The target is NusB, a transcription antitermination protein from Campylobacteraceae. Its site is a mostly helical surface with a few loops, mixing hydrophobic and charged side chains.

Target sequence: MATRHQARQAVVSLLYAYEMGTDSKEFLEEFLEDKKIRNERKTQVVETFNKILEKKDDIDNVFKQHLKDEDISKVGLVERSIIRLGIFEIKFADTDKAVVINEAIELAKELASDTSPRFVNAILDKVSK

Starting minibinder, 89 residues: MSADERADLELRLSGADDNQKMKLNMANYFARMFPRAVGDLIRGIESGKNSPEEIIDLTNRAIDKLQQYIMRATEYDRLAVEIARLKAQ

Here is the predicted structure of the unmutated complex.
Amino acid sequence: MATRHQARQAVVSLLYAYEMGTDSKEFLEEFLEDKKIRNERKTQVVETFNKILEKKDDIDNVFKQHLKDEDISKVGLVERSIIRLGIFEIKFADTDKAVVINEAIELAKELASDTSPRFVNAILDKVSK
Amino acid sequence: MSADERADLELRLSGADDNQKMKLNMANYFARMFPRAVGDLIRGIESGKNSPEEIIDLTNRAIDKLQQYIMRATEYDRLAVEIARLKAQ
């Protein structure tokens, strides 16, 4: 069974792909199978992905509050996806904030640039207060 | 290029630089999936058991993987080339 970290990584990847215009059911199914995310864990990933999209405006309103210019477009797409998942988990899924922040830092190391872990940490730390 | 156009390009590329690992990951994903989709198509043809409609579907799946790869790789290269040109001025 895929780990909780692998599930989060998949959600972030799906959010990134969606922002880049790739949202077909075929892509989603094949991507998750390639990552060996199946059964209950697949259901959880798909539900989380869909809920984030449904709540995107609410999530982005929280996100903007902690940006200097309130301008999400200056933030890289991978960082946006990580932060949106993090805000969802902290504000809408009642996940322990320390877990969310530690996982987001690891995702940024794996998927984004060298400065991204500090930026993601700074934003989500403020969101959790 | 005007000063305004240069500033806009630098802002766009700065955002793209923060996504380098993911852009490459997605391009590489589709590059891996394309041969698999071609393999499925070849096996489908060789079986002799698929309708023309089913073969067309397998073909379109392979084409989609290739088009996705090209799109991801082209956007990455396009922005990198433009920034290099800007920095050389």

All mutations are in the binder. Every structure and outcome here reflects a computed view of the interface, not a laboratory measurement.

Q: Is mutating arginine 61 to glutamate likely to improve, impair or maintain binding?

A: It likely impairs binding severely. In the starting design, Arg61 on the second helix forms a salt bridge with target Glu26. The variant has no reliable pose, but an acid facing another acid would plausibly be repelled.

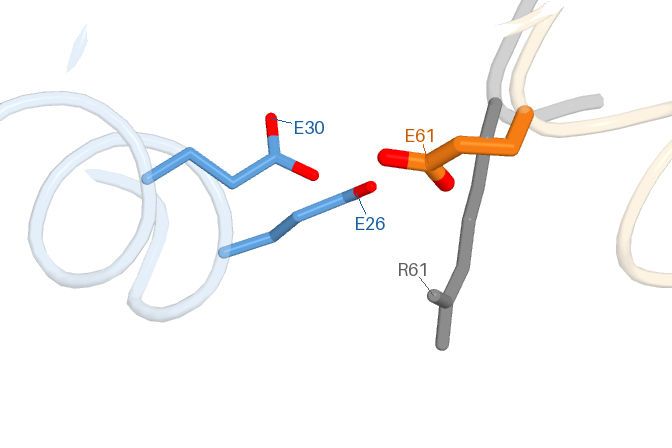
Arginine 61 (gray) to glutamate (orange), laid onto the earlier pose, with target Glu26 and Glu30 in blue. Dashes in these pictures mark polar contacts in a single prediction; the description keeps to bonds found in a majority of the models.

Q: Does methionine 22 to valine weaken or strengthen the binder's grip?

A: It weakens the predicted grip relative to the start. Met22, on the first helix, nestles against target Tyr16, Val78 and Leu111. The variant cannot be placed with confidence; valine may be too short for this hydrophobic patch, and its branching suits helices less well.

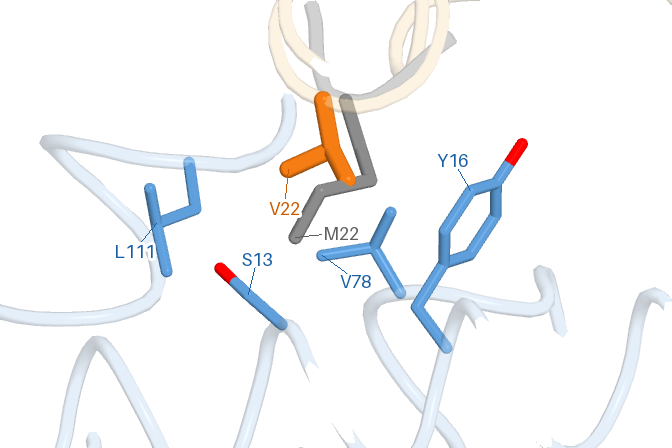
Methionine 22 to valine, with target Tyr16, Val78 and Leu111.

Q: Is arginine 61 to asparagine an improvement or a regression?

A: A large predicted regression from the start. The salt bridge to target Glu26 is given up, and no dependable pose emerges. Since asparagine is neutral, simply losing a partner for Glu26 seems costly even without repulsion.

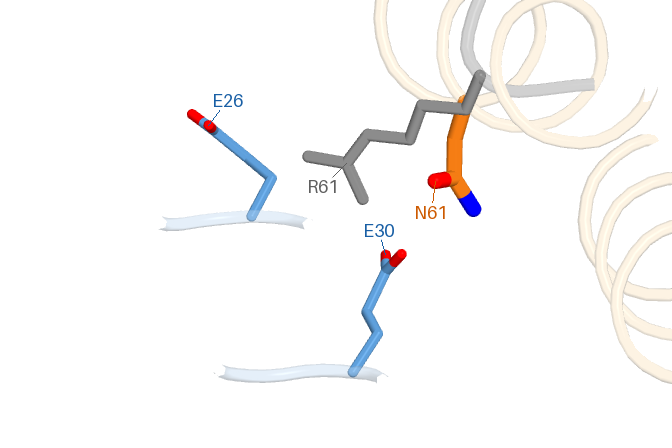
Arginine 61 to asparagine, with target Glu26 and Glu30.

Q: What is the likely effect of arginine 36 to glutamine?

A: Binding is likely maintained, and the start remains the best design so far. Arg36, on the first helix, pairs with target Asp34, whereas glutamine finds no lasting contact. The bridge may be dispensable because binder Arg32 also pairs with Asp34.

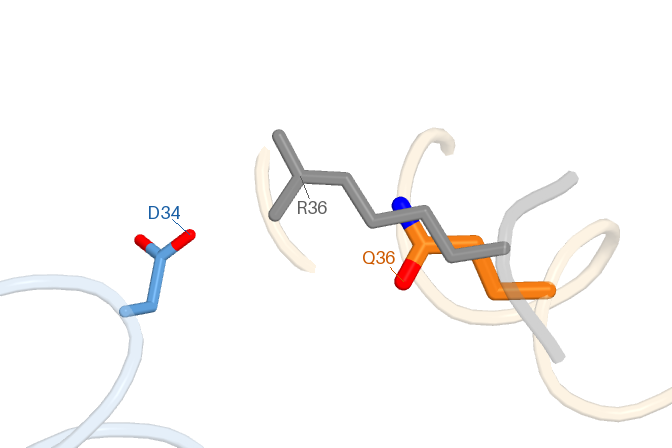
Arginine 36 to glutamine, with target Asp34.

Q: Do aspartate 17 to leucine and lysine 21 to valine together loosen or tighten the grip?

A: They are predicted to loosen it. On the starting first helix, Asp17 only grazes target Ser113, while Lys21 lies against target Leu111 and Ala112 and hydrogen bonds to the latter's backbone. Valine's side chain cannot make that bond, but the pose is uncertain and neither mutation is tested alone.

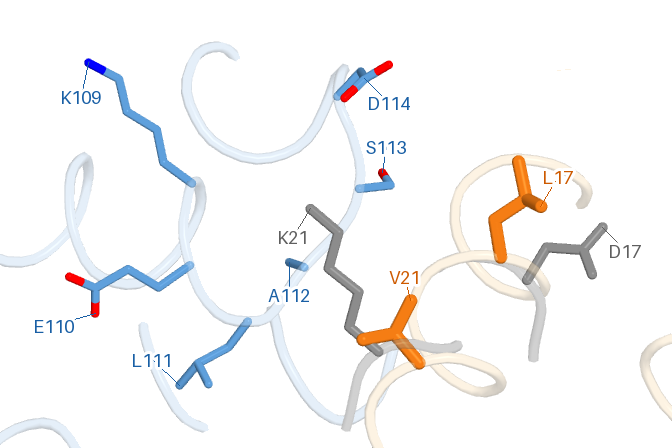
Aspartate 17 to leucine and lysine 21 to valine, with target residues Lys109 through Asp114.

Q: Is aspartate 18 to tryptophan with arginine 61 to tyrosine a step forward or back?

A: A predicted step back from the start. The pair removes binder Asp18's like charge near target Glu79, but also Arg61's bridge to target Glu26. Without a trustworthy pose or separate mutations, the cost cannot be assigned to either.

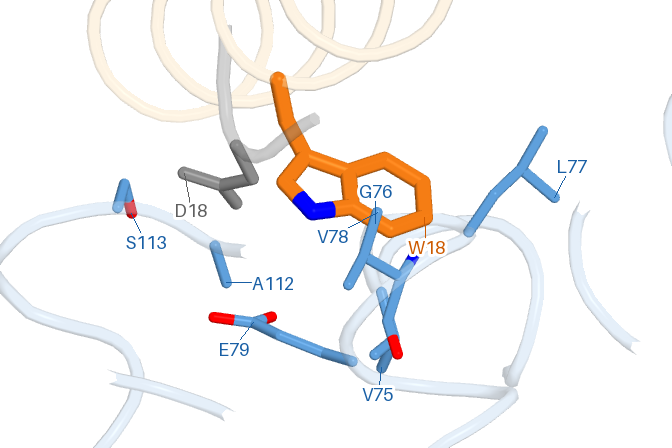
Aspartate 18 to tryptophan, laid onto the earlier pose, with target Val78, Glu79 and Ala112.

Q: Should arginine 72 to tyrosine improve, impair or maintain binding?

A: It likely improves binding greatly, and this becomes the best design so far. Tyr72, on the second helix, keeps arginine's hydrogen bond to target Thr22 and adds packing against target Met20. Binder Phe30 now meets Thr22 and binder Met71 meets Met20, while binder Lys21 and Arg36 lose their contacts with target Leu111 and Asp34, respectively. The ring seems to gather a hydrophobic cluster without sacrificing the polar link.

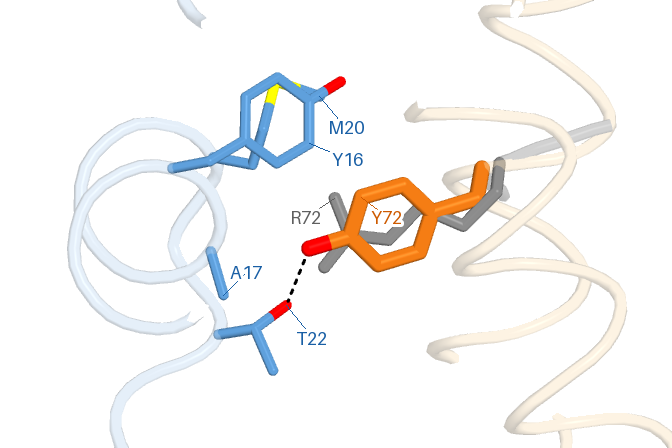
Arginine 72 to tyrosine, with target Tyr16, Met20 and Thr22.

Q: Do asparagine 19 to valine and lysine 65 to histidine weaken or strengthen the grip?

A: They weaken the predicted grip sharply and are not kept. Binder Asn19 brushes target Tyr16 and Gly76 through Val78, while valine makes no stable contact. On the second helix, Lys65's salt bridges to target Glu26 and Glu30 give way to a histidine hydrogen bond to Glu30, and the binder shifts. Lost charge pairing is a plausible cause, though either mutation could contribute.

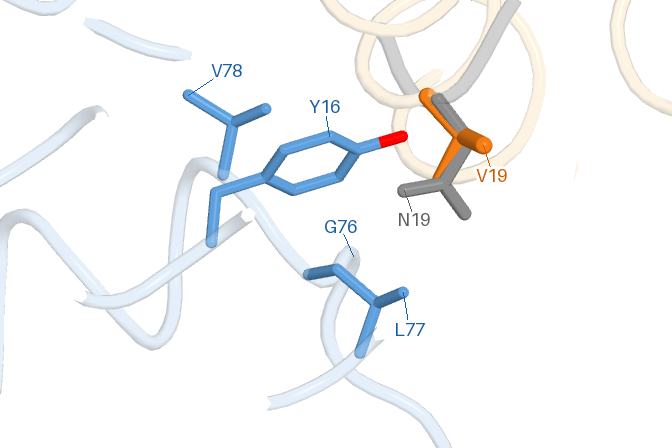
Asparagine 19 to valine, with target Tyr16, Gly76, Leu77 and Val78.

Q: Is tyrosine 72 to lysine an improvement or a regression over the best design so far?

A: A large predicted regression. Lysine still hydrogen bonds to target Thr22 but does not pack against target Met20, and the supporting contacts from binder Phe30 and Met71 disappear. Gains elsewhere, including binder Arg36's restored bridge, apparently cannot replace that cluster.

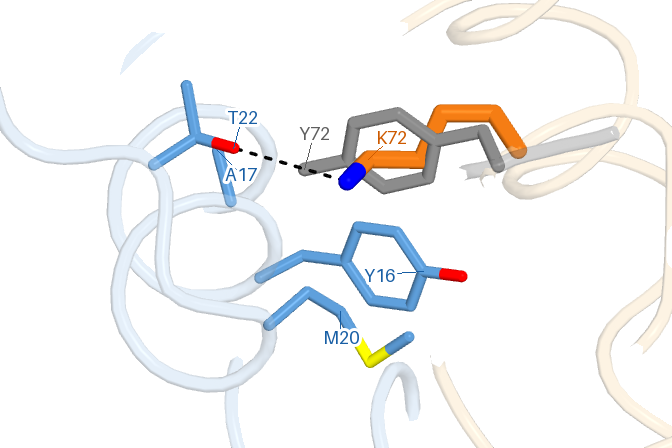
Tyrosine 72 to lysine, with target Tyr16, Met20 and Thr22.

Q: How is lysine 23 to tyrosine expected to affect binding?

A: It likely improves binding and is carried forward. Lys23, on the first helix, hydrogen bonds to target Tyr16 and touches target Met20; tyrosine gives up that bond and spans Met20 and target Leu77. Binder Asp4 gains a salt bridge to target Lys68, and binder Asp8 and Leu11 engage target Lys74, although binder Met22 leaves target Leu111. The benefit may come from broader hydrophobic coverage or from these distant gains.

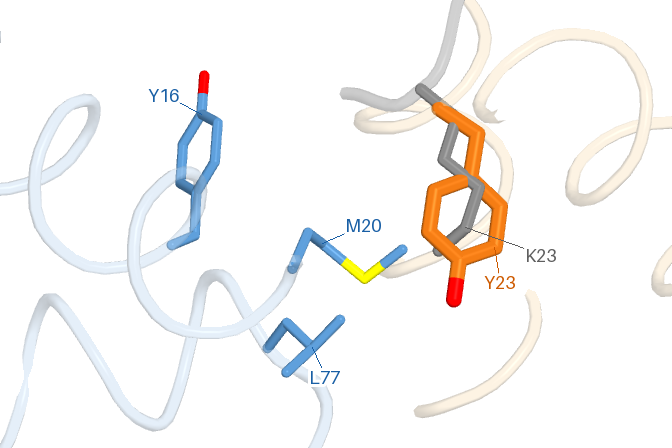
Lysine 23 to tyrosine, with target Tyr16, Met20 and Leu77.

Q: Does tyrosine 72 to phenylalanine loosen or tighten the grip?

A: It loosens the modelled grip greatly, so tyrosine stays. The ring still rests on target Met20, but without the hydroxyl it cannot hydrogen bond to target Thr22. Binder Asp4 and Leu11 also lose their lysine partners. Taken with arginine and lysine, this suggests that the position needs both packing and a hydrogen bond.

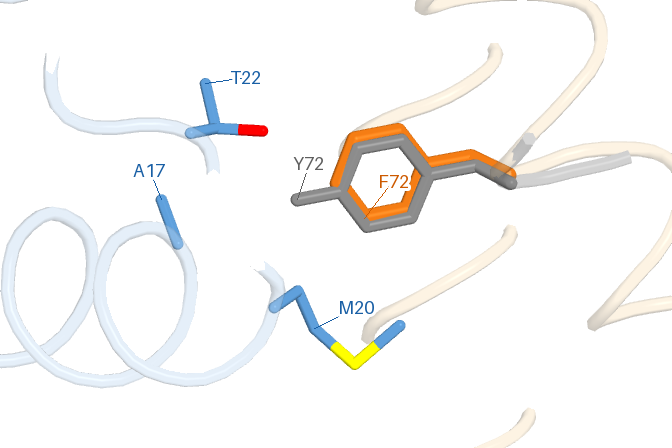
Tyrosine 72 to phenylalanine, with target Ala17, Met20 and Thr22.

Q: In terms of binding, is aspartate 18 to alanine a gain or a loss?

A: A predicted gain, giving a new best design so far. On the first helix, Asp18 by now hydrogen bonds to the target backbone from Leu77 to Glu79, but sits near Glu79's negative charge. Alanine keeps the packing against target Val78 and Ala112, and binder Ser14 gains a hydrogen bond to target Ser116. Relief of repulsion probably outweighs the lost bonds.

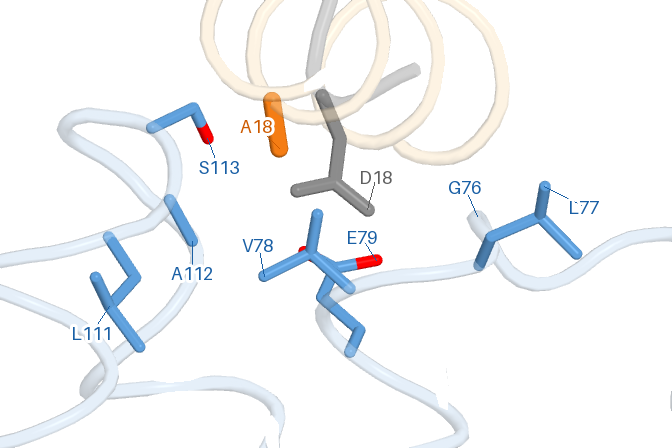
Aspartate 18 to alanine, with target Leu77, Val78, Glu79 and Ala112.

Q: Are asparagine 19 to aspartate and tyrosine 23 to alanine likely to improve, impair or maintain binding?

A: They likely improve it, and both are kept. Binder Asn19 touches target Leu77 and bonds to its backbone; aspartate adds target Gly76 and a backbone bond to target Val78, consistent with a carboxylate accepting bonds from backbone amides. Binder Ala23 surrenders most of tyrosine's contact with target Tyr16 and Met20, but binder Tyr72 and Glu75 pick up those residues, respectively. Binder Met33 leaves target Asp34. Neither mutation can be credited alone.

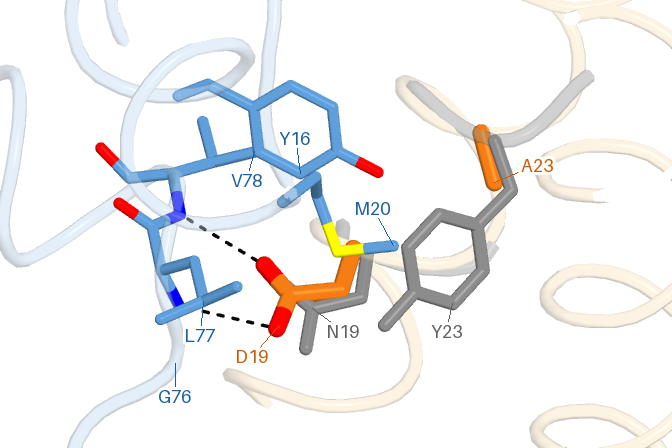
Asparagine 19 to aspartate and tyrosine 23 to alanine, with target Tyr16, Met20 and Gly76 through Val78.

Q: Does methionine 71 to lysine weaken or strengthen the grip?

A: Neither; the predicted grip is essentially unchanged, and Met71 stays on the second helix. Lysine preserves the packing against target Met20 and adds hydrogen bonds to its backbone and to target Thr22. The cost of drawing a charge out of water may cancel those gains.

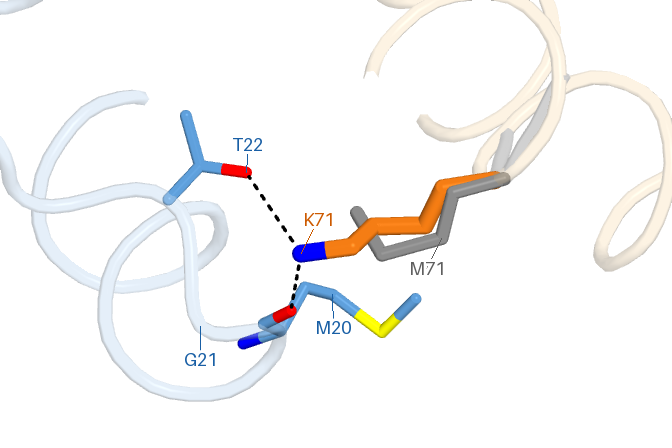
Methionine 71 to lysine, with target Met20, Gly21 and Thr22.

Q: Is arginine 61 to histidine an improvement or a regression?

A: Neither; it is predicted to perform on par, so arginine remains. Histidine still lies against target Glu26 and replaces the salt bridge with hydrogen bonds to Glu26 and target Glu30, while binder Lys65 loses its Glu26 bridge. A donor that reaches these acids may suffice, although the earlier mutations here were made in a different background.

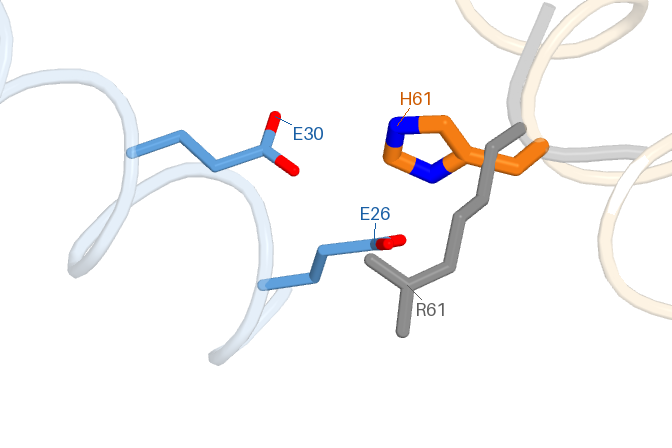
Arginine 61 to histidine, with target Glu26 and Glu30.

Q: What should glutamine 68 to asparagine do to binding?

A: It likely maintains binding and is not adopted. This second-helix residue loses its packing against target Thr22 but keeps the hydrogen bond, perhaps the more useful contact. Binder Met33 regains target Asp34, while binder Lys21 loses its bond to target Ala112.

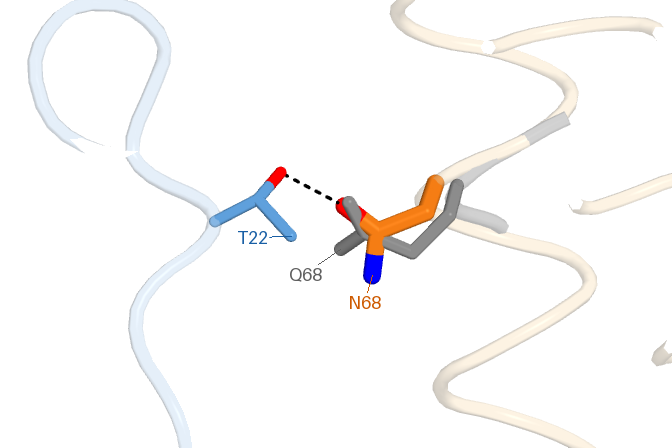
Glutamine 68 to asparagine, with target Thr22.

Q: Does alanine 23 to glutamine loosen or tighten the grip?

A: The computed grip is about the same, and alanine stays. Where alanine only skims target Tyr16, glutamine hydrogen bonds to it and lies against both it and target Met20. Binder Asp19 also gains contact with Tyr16, but binder Met26 and Tyr72 lose theirs, suggesting an exchange with no net benefit.

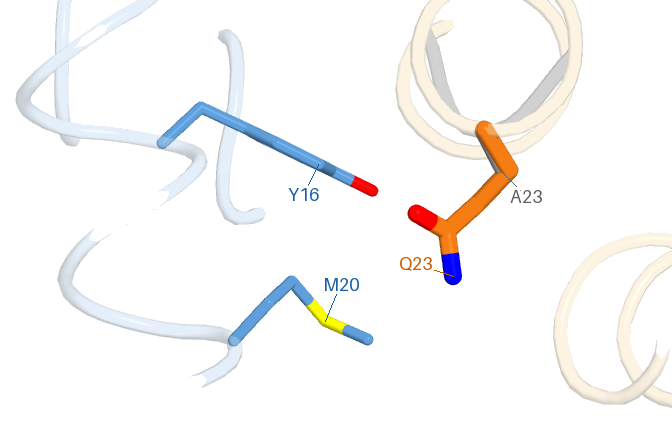
Alanine 23 to glutamine, with target Tyr16 and Met20.

Q: Is alanine 18 to tyrosine a step forward or back?

A: Neither; predicted binding is on par, so alanine is retained. Tyrosine keeps target Val78 and reaches target Glu79, Ala108 and Thr115, bonding to the last one's backbone. Binder Gly15 and Asp17 gain hydrogen bonds as binder Ser14 and Lys21 lose some. There appears to be room for a large uncharged residue, but no reward.

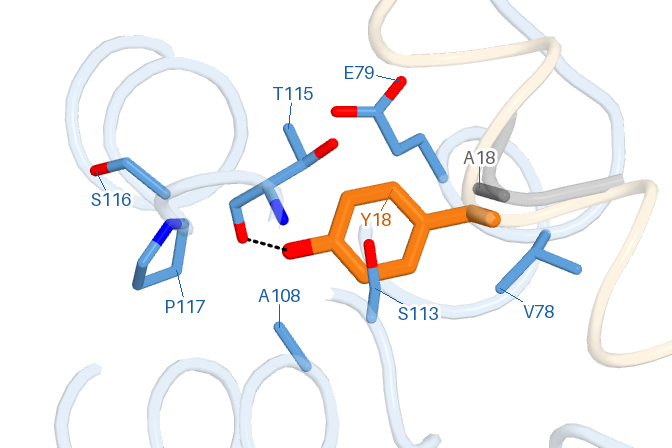
Alanine 18 to tyrosine, with target Val78, Glu79, Ala108 and Thr115.

Q: Is leucine 11 to phenylalanine likely to improve, impair or maintain binding?

A: It likely maintains binding, and leucine stays. On the first helix, both side chains rest against target Lys74 and Phe119. The ring also reaches target Val75, but binder Asp8 loses its salt bridge to Lys74, which may offset the added packing.

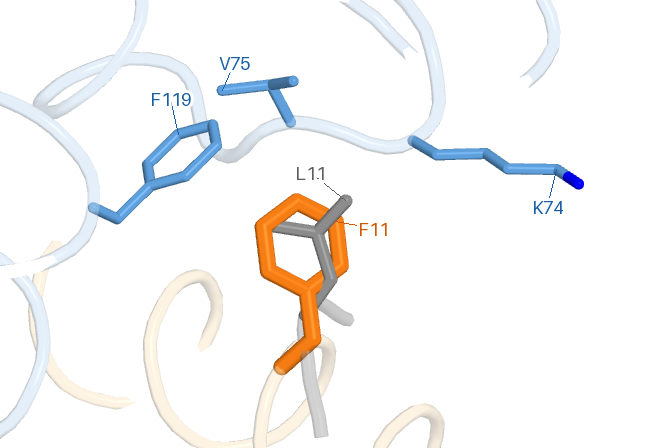
Leucine 11 to phenylalanine, with target Lys74, Val75 and Phe119.

The best design overall carries aspartate 18 to alanine, asparagine 19 to aspartate, lysine 23 to alanine and arginine 72 to tyrosine. It is predicted to bind far better than the start, with a confidently modelled interface.

Final sequence: MSADERADLELRLSGADADQKMALNMANYFARMFPRAVGDLIRGIESGKNSPEEIIDLTNRAIDKLQQYIMYATEYDRLAVEIARLKAQ

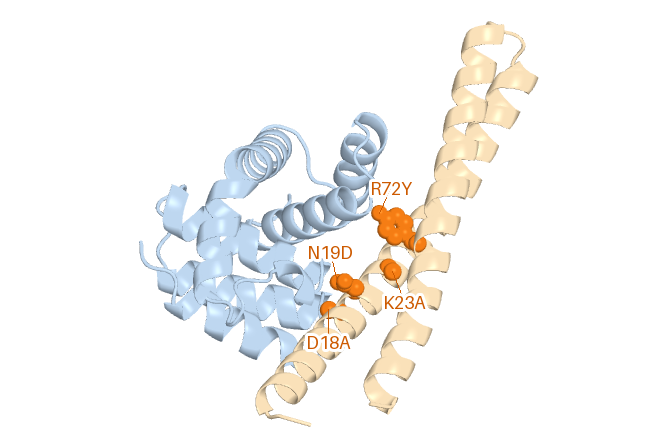
The whole final complex, with the target pale blue, the binder pale orange and side chains that differ from the start as orange spheres.

On the binder's second helix, the predictions most clearly favor tyrosine at 72, with its ring against target Met20 and its hydroxyl bonded to target Thr22. They also favor positive or hydrogen-donating side chains facing target Glu26 and Glu30: arginine or histidine at 61 and, less certainly, lysine at 65.

On the first helix, they favor a long hydrophobic residue at 22 and an uncharged one at 18, near target Glu79, where alanine is enough. Aspartate at 19, facing the target backbone, and alanine at 23 are supported as a pair. Binder Lys21 bonds to the target backbone, and binder Met26, Tyr29 and Phe30 cover target Phe27 and its neighbors, though none is tested individually. Binder positions 11, 36, 68 and 71 tolerate the mutations tried.

The predictions argue against glutamate or asparagine at 61, valine at 22, an acid at 18, and any residue at 72 that supplies only the packing or only the hydrogen bond. Extra contacts alone do not ensure better predicted binding, especially when they displace existing ones.